How can an antibody grip a surface where acidic side chains sit among greasy ones? Carboxylates and exposed backbone need polar partners when water is stripped away, while their hydrophobic neighbours need close packing. This is the problem posed by the target, a HicB-like antitoxin domain-containing protein from Salinibacter. Every structure and binding outcome here is a computed prediction, not a measurement.

Target sequence: MSETFDEQYPNVAWWCQGQGWIELGRDEVSTSVTCVLDIEGLLWEGDDRYETVDEALSEADEFIEQWRVEHGYAPE

Starting antibody Fv: VH: QVQLVQSGAEVKKPGASVKVSCKAFGYTSTPPYIHWVRQAPGQGLEWVGWIKTYNGNTNYAQKFQGRVTMTRDTSISTAYMELSRLRSDDTAVYYCARRNEENPLRIIWGQGTMVTVSS VL: DIQMTQSPSSVSASVGDRVTIACRASESVSSNVNWYQQRPGKAPQLLIYAASNLVSGVPSRFSGSGSGTDFTLTINSLQPEDFATYYCQQIGSFRRTFGGGTKLEIK

Here is the predicted structure of the unmutated complex.
Amino acid sequence: MSETFDEQYPNVAWWCQGQGWIELGRDEVSTSVTCVLDIEGLLWEGDDRYETVDEALSEADEFIEQWRVEHGYAPE
Amino acid sequence: QVQLVQSGAEVKKPGASVKVSCKAFGYTSTPPYIHWVRQAPGQGLEWVGWIKTYNGNTNYAQKFQGRVTMTRDTSISTAYMELSRLRSDDTAVYYCARRNEENPLRIIWGQGTMVTVSS
Amino acid sequence: DIQMTQSPSSVSASVGDRVTIACRASESVSSNVNWYQQRPGKAPQLLIYAASNLVSGVPSRFSGSGSGTDFTLTINSLQPEDFATYYCQQIGSFRRTFGGGTKLEIK
């Protein structure tokens, strides 16, 4: 059974639609897979020890879910 | 529609402390962060730090560690920046800034607070 | 903290000219650079976020480009209201940093 990106990571999808953006990748300075940002800049950086991209995106989704709760944007 | 109104200008002696306030007006929920930025006369912008309004967590630029304290009182929608052991090169306009919750691709700035440190 | 080196520190130009302002980061910030305009006596205003995204309402004569360590702000067909100081800011680390600024003077 396949699910869309928006169904698997609903908070990431919500974030990218109107709040900010996500960076995925690894560079020579950082070992993080995922960063969450808005126009004020970096808000969260994921762990450097993910086994899969799905694990990294799931943790970003969890961060954004908590952020929504804290700031009054919680899903219905 | 959110306005940020800062406390008035301050004149201080070296070695004193100053506490600048930044009050949000208008219909709003809790903002994610409040940033503080300063600008000495005729000089560039300098980021001082941010405070996360939900829990009070802070992050400061390295040069201000140990001298700056940022706090907030969510019951009156006000953030504070206190700078201690003032010296003449702390003379600057101090701004607060936050993301606009109605349009999250915009930043709202306070009007600035002039702090003058004179010997 | 990541250093942002901005150049030139000042420029004098005529209405209608094309002006380019550069900013270099001491380490890669991906595309995470904002550009601000500050008019005399006013708070800064965001022009461009994430290197190249123009804030709504900012005239199309402004554009930004770059990634990694090298970034530029370009103003095409300079107007009298563009007399201001311009700042880059890296937003790719928790501790943000501004460039030193570029004062644009209109002849």

Numbering runs sequentially along each chain. Antibody residues are marked heavy or light, and the starting design serves as the first lead.

## Design 1

I'm tempted to drop heavy H35->R + heavy P104->W. Would that mean missing a better binder?

Result: No, drop it; predicted binding declines. In the current lead, heavy H35 in CDR-H1 rests against target E40, and heavy P104 in CDR-H3 against target Q19. The bulkier replacements may crowd these spots, but the variant cannot be placed reliably on the target.

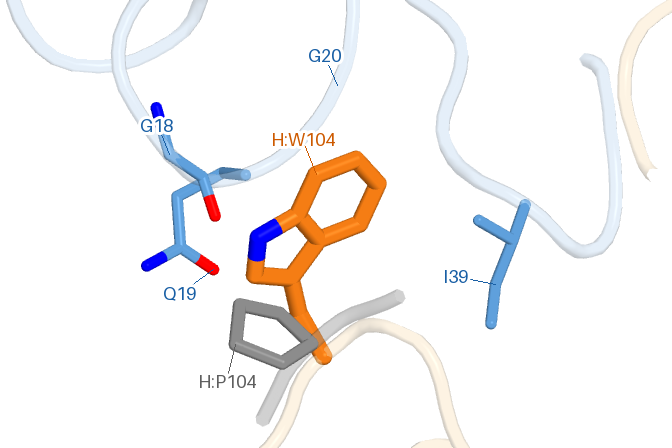
Heavy P104->W near target G18, Q19, G20 and I39, with the old side chain gray, the new one orange and the target blue. These views use one predicted model apiece and draw its polar contacts as dashes; some don't hold up in repeat predictions, and the text doesn't count them.

## Design 2

Could heavy Y54->E + heavy L105->V boost affinity for the target?

Result: No, the pair is expected to reduce it. Heavy Y54 in CDR-H2 lies against target E70, and heavy L105 in CDR-H3 against target I39. Glutamate might repel its acidic neighbour and valine might fall short, though no dependable model of the complex shows either effect.

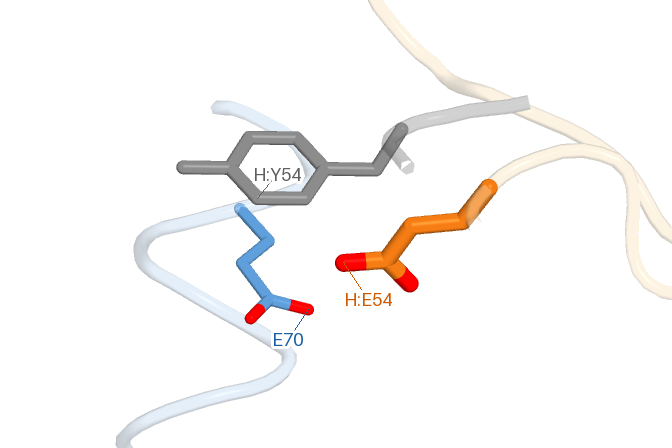
Heavy Y54->E beside target E70.

## Design 3

Is the interaction likely to be reinforced by heavy L105->F + light R95->T?

Result: Yes, it is predicted to strengthen, and this design becomes the current lead. Where leucine meets only target I39, heavy F105 also covers target G18, Q19 and G20. Glycines leave backbone accessible to a flat ring, which plausibly explains the gain. Light position 95 in CDR-L3 makes no lasting contact before or after, but an indirect contribution remains possible.

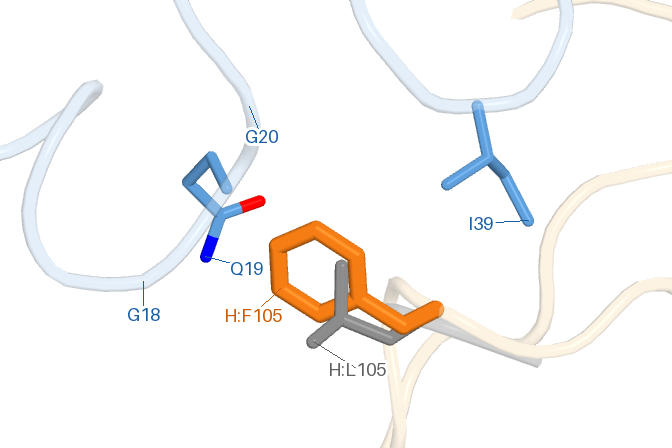
Heavy L105->F with target G18, Q19, G20 and I39.

## Design 4

Would leaving out heavy T30->Q + heavy R99->N mean missing a better binder?

Result: No, predicted binding falls sharply. Heavy R99 in CDR-H3 forms a salt bridge with target D38, hydrogen-bonds to target Q19 and lies along target D38, I39 and E40. The short, neutral asparagine keeps only a backbone hydrogen bond to target E40. Heavy position 30 in CDR-H1 has no steady contact either way, so losing arginine is the likelier cause.

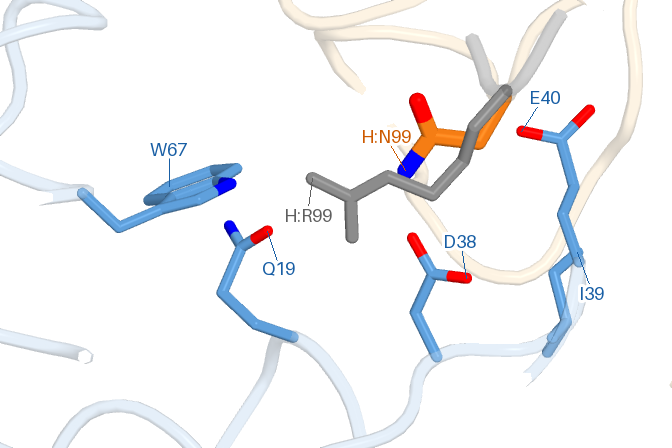
Heavy R99->N among target Q19, D38, I39, E40 and W67.

## Design 5

Could heavy P104->H raise affinity?

Result: No, computed binding weakens. Histidine trades proline's packing against target Q19 for hydrogen bonds to that residue and the backbone of target G18. These bonds may not repay the cost of shedding water, and proline's rigidity may help shape CDR-H3.

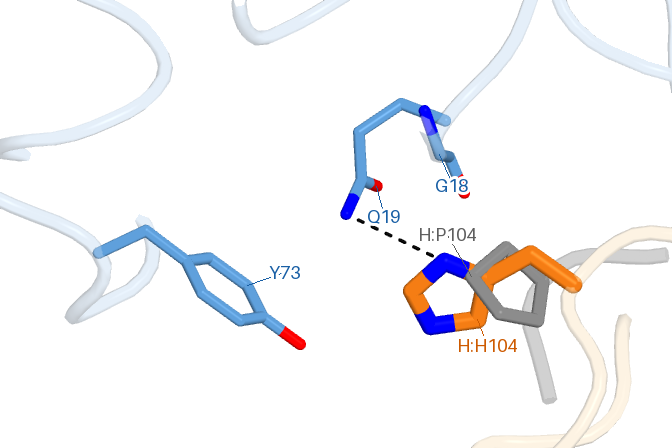
Heavy P104->H near target G18, Q19 and Y73.

## Design 6

Is heavy P104->V + light N32->K likely to strengthen the interaction?

Result: No, it is predicted to undermine it. Valine still touches target Q19. In CDR-L1, light K32 replaces a hydrogen bond to target E23 with a salt bridge, keeps contact with target L37 and reaches target C35. The contacts do not explain the decline; lost loop rigidity or the cost of burying lysine might.

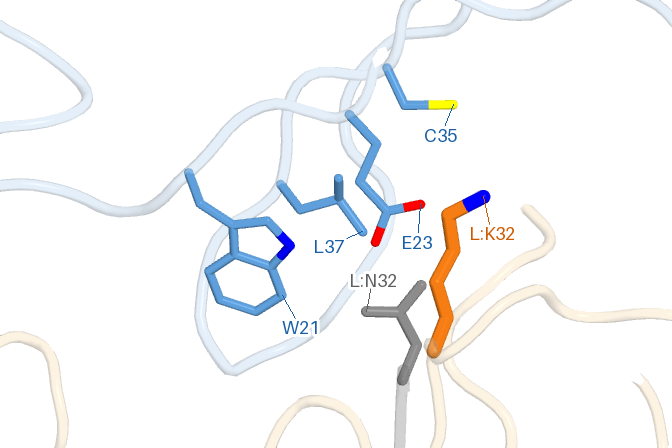
Light N32->K with target W21, E23, C35 and L37.

## Design 7

If I drop heavy F105->S + light R96->H, do I miss a better binder?

Result: No, modelled binding is far worse. In the current lead, heavy F105 spans target G18 to G20 and I39, while light R96 in CDR-L3 hydrogen-bonds to the backbone of target E40 and L42. The shorter replacements probably cannot reach as far, but no trustworthy bound arrangement emerges, and neither mutation can be blamed alone.

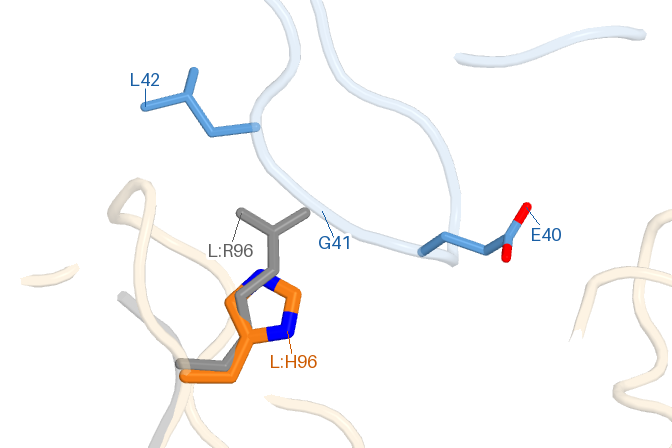
Light R96->H beside target E40, G41 and L42.

## Design 8

Could heavy P32->D + heavy R99->Y tighten binding?

Result: No, a large loss is predicted. Heavy P32 in CDR-H1 sits against target W67 and H71, and aspartate would bring negative charge toward an already acidic surface. Tyrosine cannot reproduce the salt bridge from heavy R99 to target D38. Both explanations are inferences, since the variant's placement is uncertain.

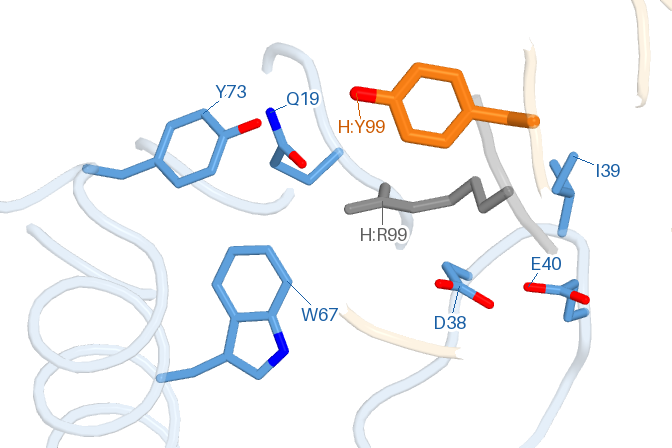
Heavy R99->Y, laid onto the earlier design's pose, with target Q19, D38, I39, E40, W67 and Y73.

## Design 9

Is the interaction likely to be reinforced by heavy P32->Y + heavy F105->R?

Result: No, it is expected to stay about level, so the current lead stands. Heavy Y32 keeps contact with target W67 and H71 and adds target L43 and F63, whereas heavy R105 only grazes target G18 and I39. Target E40 also loses its contacts with heavy R99 and gains a hydrogen bond from heavy H35. Gains and losses may cancel.

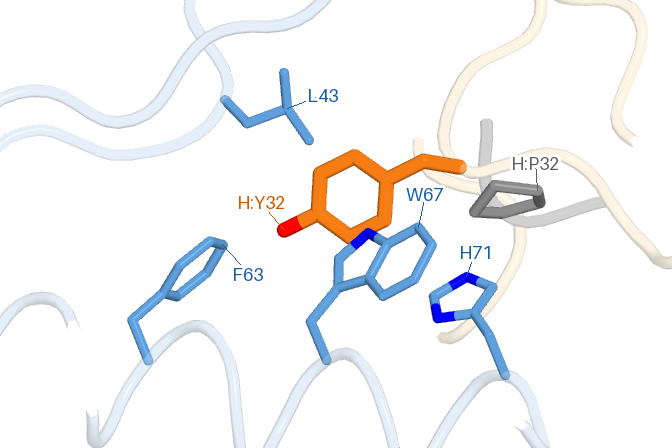
Heavy P32->Y with target L43, F63, W67 and H71.

## Design 10

I'm tempted to set aside heavy Y33->F. Would I be passing up a better binder?

Result: No, predicted binding is about the same, and tyrosine stays. Without its hydroxyl, this CDR-H1 residue loses a hydrogen bond to target D38 and contact with target E40, but the ring still meets target L43. The hydroxyl appears to add little overall.

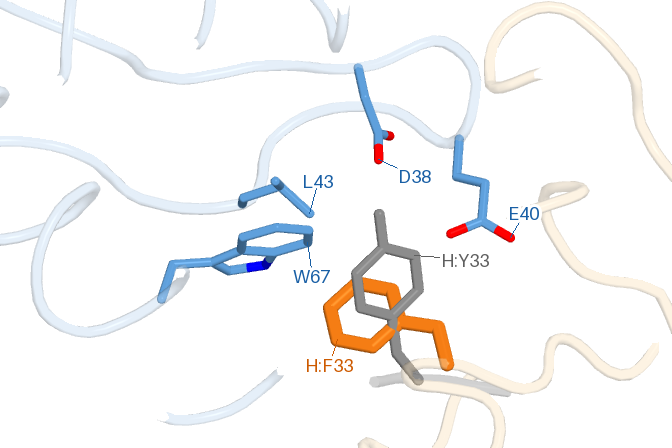
Heavy Y33->F near target D38, E40, L43 and W67.

## Design 11

Could heavy K52->Y boost affinity?

Result: Yes, predicted affinity rises, and the mutation joins the current lead. Lysine at this CDR-H2 position merely brushes target L43. Tyrosine lies against target E70 and H71 on the helix and hydrogen-bonds to both. That combination apparently outweighs the loss of contact between heavy P32 and target W67.

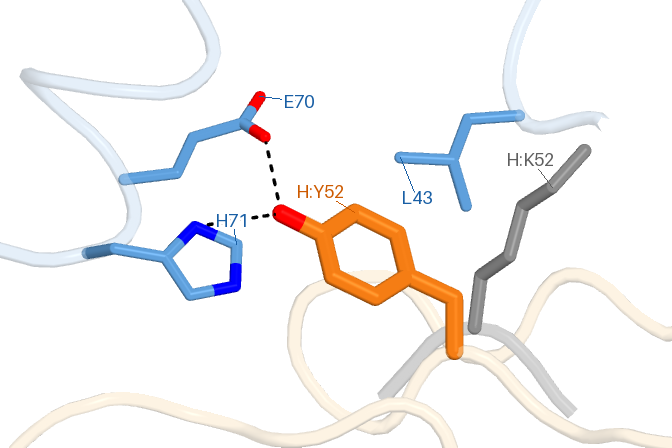
Heavy K52->Y with target L43, E70 and H71.

## Design 12

Is heavy P32->Y + heavy I34->S likely to reinforce the interaction?

Result: Yes, modelled binding improves, and both mutations are carried forward. Heavy P32 now has no steady contact, and its replacement only skims target H71. Heavy position 34, also in CDR-H1, engages the target in neither form. Elsewhere, heavy I107 in CDR-H3 gains contact with target E40. These small changes hardly explain the improvement, which may reflect a shift in the loops caused by either mutation or both.

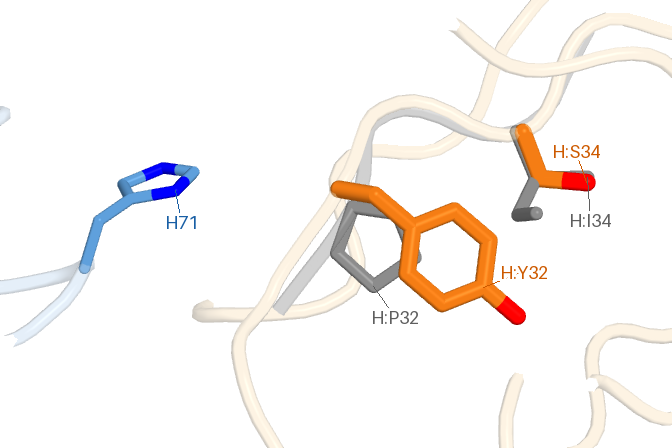
Heavy P32->Y + heavy I34->S, shown with target H71.

## Design 13

Would dropping heavy Y52->F from the panel cost me a better binder?

Result: No, predicted binding drops steeply. The ring still rests on target E70 and H71, but the hydrogen bonds to them vanish. Heavy T30 gains contact with target H71, while heavy I107 leaves target E40. Since only a hydroxyl is removed, its bonds appear crucial here, unlike at heavy Y33.

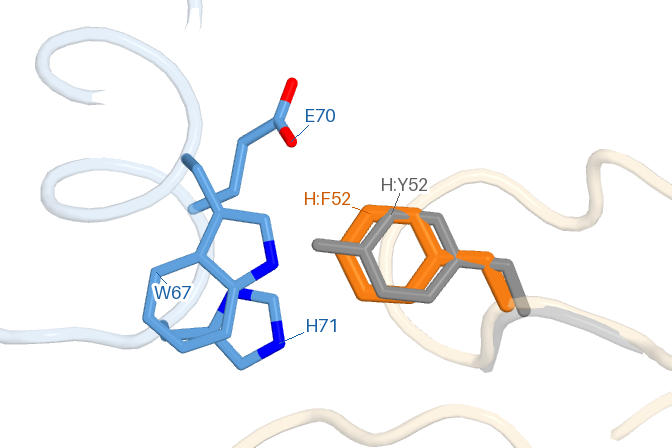
Heavy Y52->F beside target W67, E70 and H71.

## Design 14

Could light I91->Y improve affinity?

Result: No, it is expected to reduce it greatly. Light I91 in CDR-L3 nestles against target W21, E40 and G41, and its backbone hydrogen-bonds to that of target L42. Tyrosine reaches target L37 but loses both that bond and contact with target E40, suggesting that the ring pries the backbones apart. Heavy I107 also leaves target E40. A new hydrogen bond from heavy H35 to target E40 and contact between heavy F105 and target W21 evidently do not compensate.

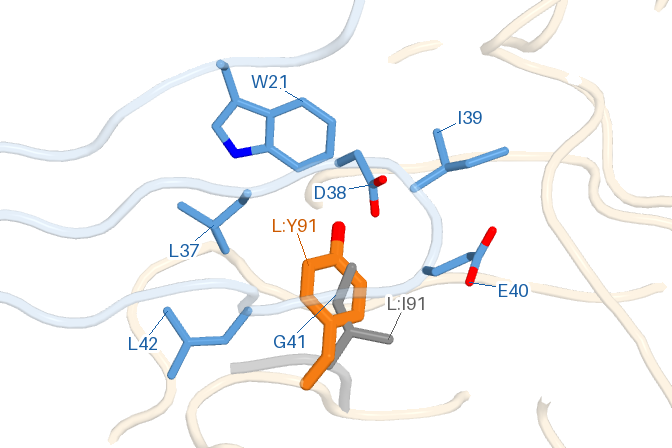
Light I91->Y among target W21, L37, E40, G41 and L42.

## Design 15

Is the interaction likely to be strengthened by light G92->D?

Result: No, it is predicted to remain much as it is, and glycine stays. In CDR-L3, light G92 makes only glancing contact with target L42. Aspartate gains a salt bridge and a backbone hydrogen bond to target R26, but also sits near the negative charge of target E23. Attraction and repulsion may offset each other.

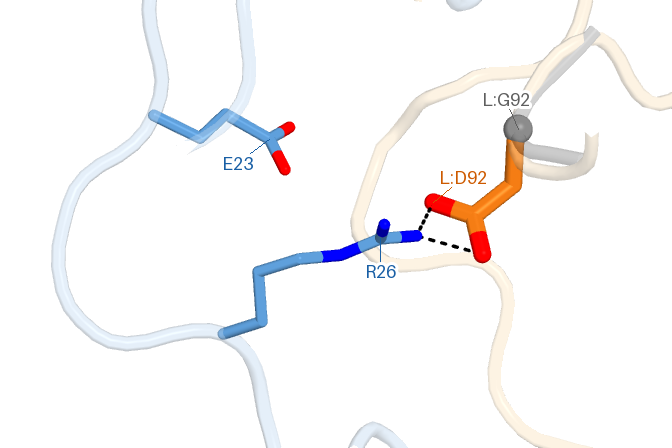
Light G92->D with target E23 and R26.

## What this target wants

The best overall is design 12, which carries heavy P32->Y + heavy I34->S + heavy K52->Y + heavy L105->F + light R95->T. It is predicted to bind far better than the start, with a confidently modelled interface.

Final sequence: VH: QVQLVQSGAEVKKPGASVKVSCKAFGYTSTPYYSHWVRQAPGQGLEWVGWIYTYNGNTNYAQKFQGRVTMTRDTSISTAYMELSRLRSDDTAVYYCARRNEENPFRIIWGQGTMVTVSS VL: DIQMTQSPSSVSASVGDRVTIACRASESVSSNVNWYQQRPGKAPQLLIYAASNLVSGVPSRFSGSGSGTDFTLTINSLQPEDFATYYCQQIGSFTRTFGGGTKLEIK

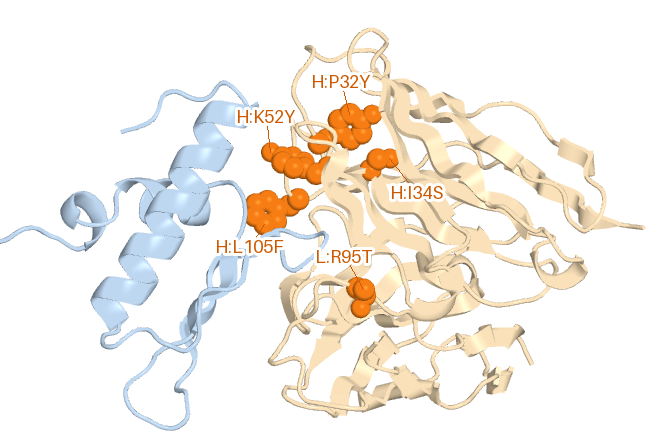
The final complex, with the target pale blue, the binder pale orange and side chains that differ from the start as orange spheres.

The predictions favor surrounding the target's D38 to L42 loop with long hydrogen-bond donors and compact hydrophobic groups. Heavy R99 pairs with target D38, light R96 bonds to the loop's backbone, and light I91 fits closely enough for the backbones to meet. The arginines are varied only alongside other mutations, so the evidence for them is less direct.

Around this core, the predictions favor tyrosine at heavy 52, with its hydroxyl engaging target E70 and H71, proline at heavy 104, and probably phenylalanine at heavy 105 over target G18 to G20. Either tyrosine or phenylalanine serves at heavy 33.

They argue against removing the hydroxyl of heavy Y52, putting a bulky ring at light 91, or replacing heavy P104 or either core arginine. An added hydrogen bond or salt bridge does not guarantee better predicted binding, particularly when it displaces packing or brings like charges together.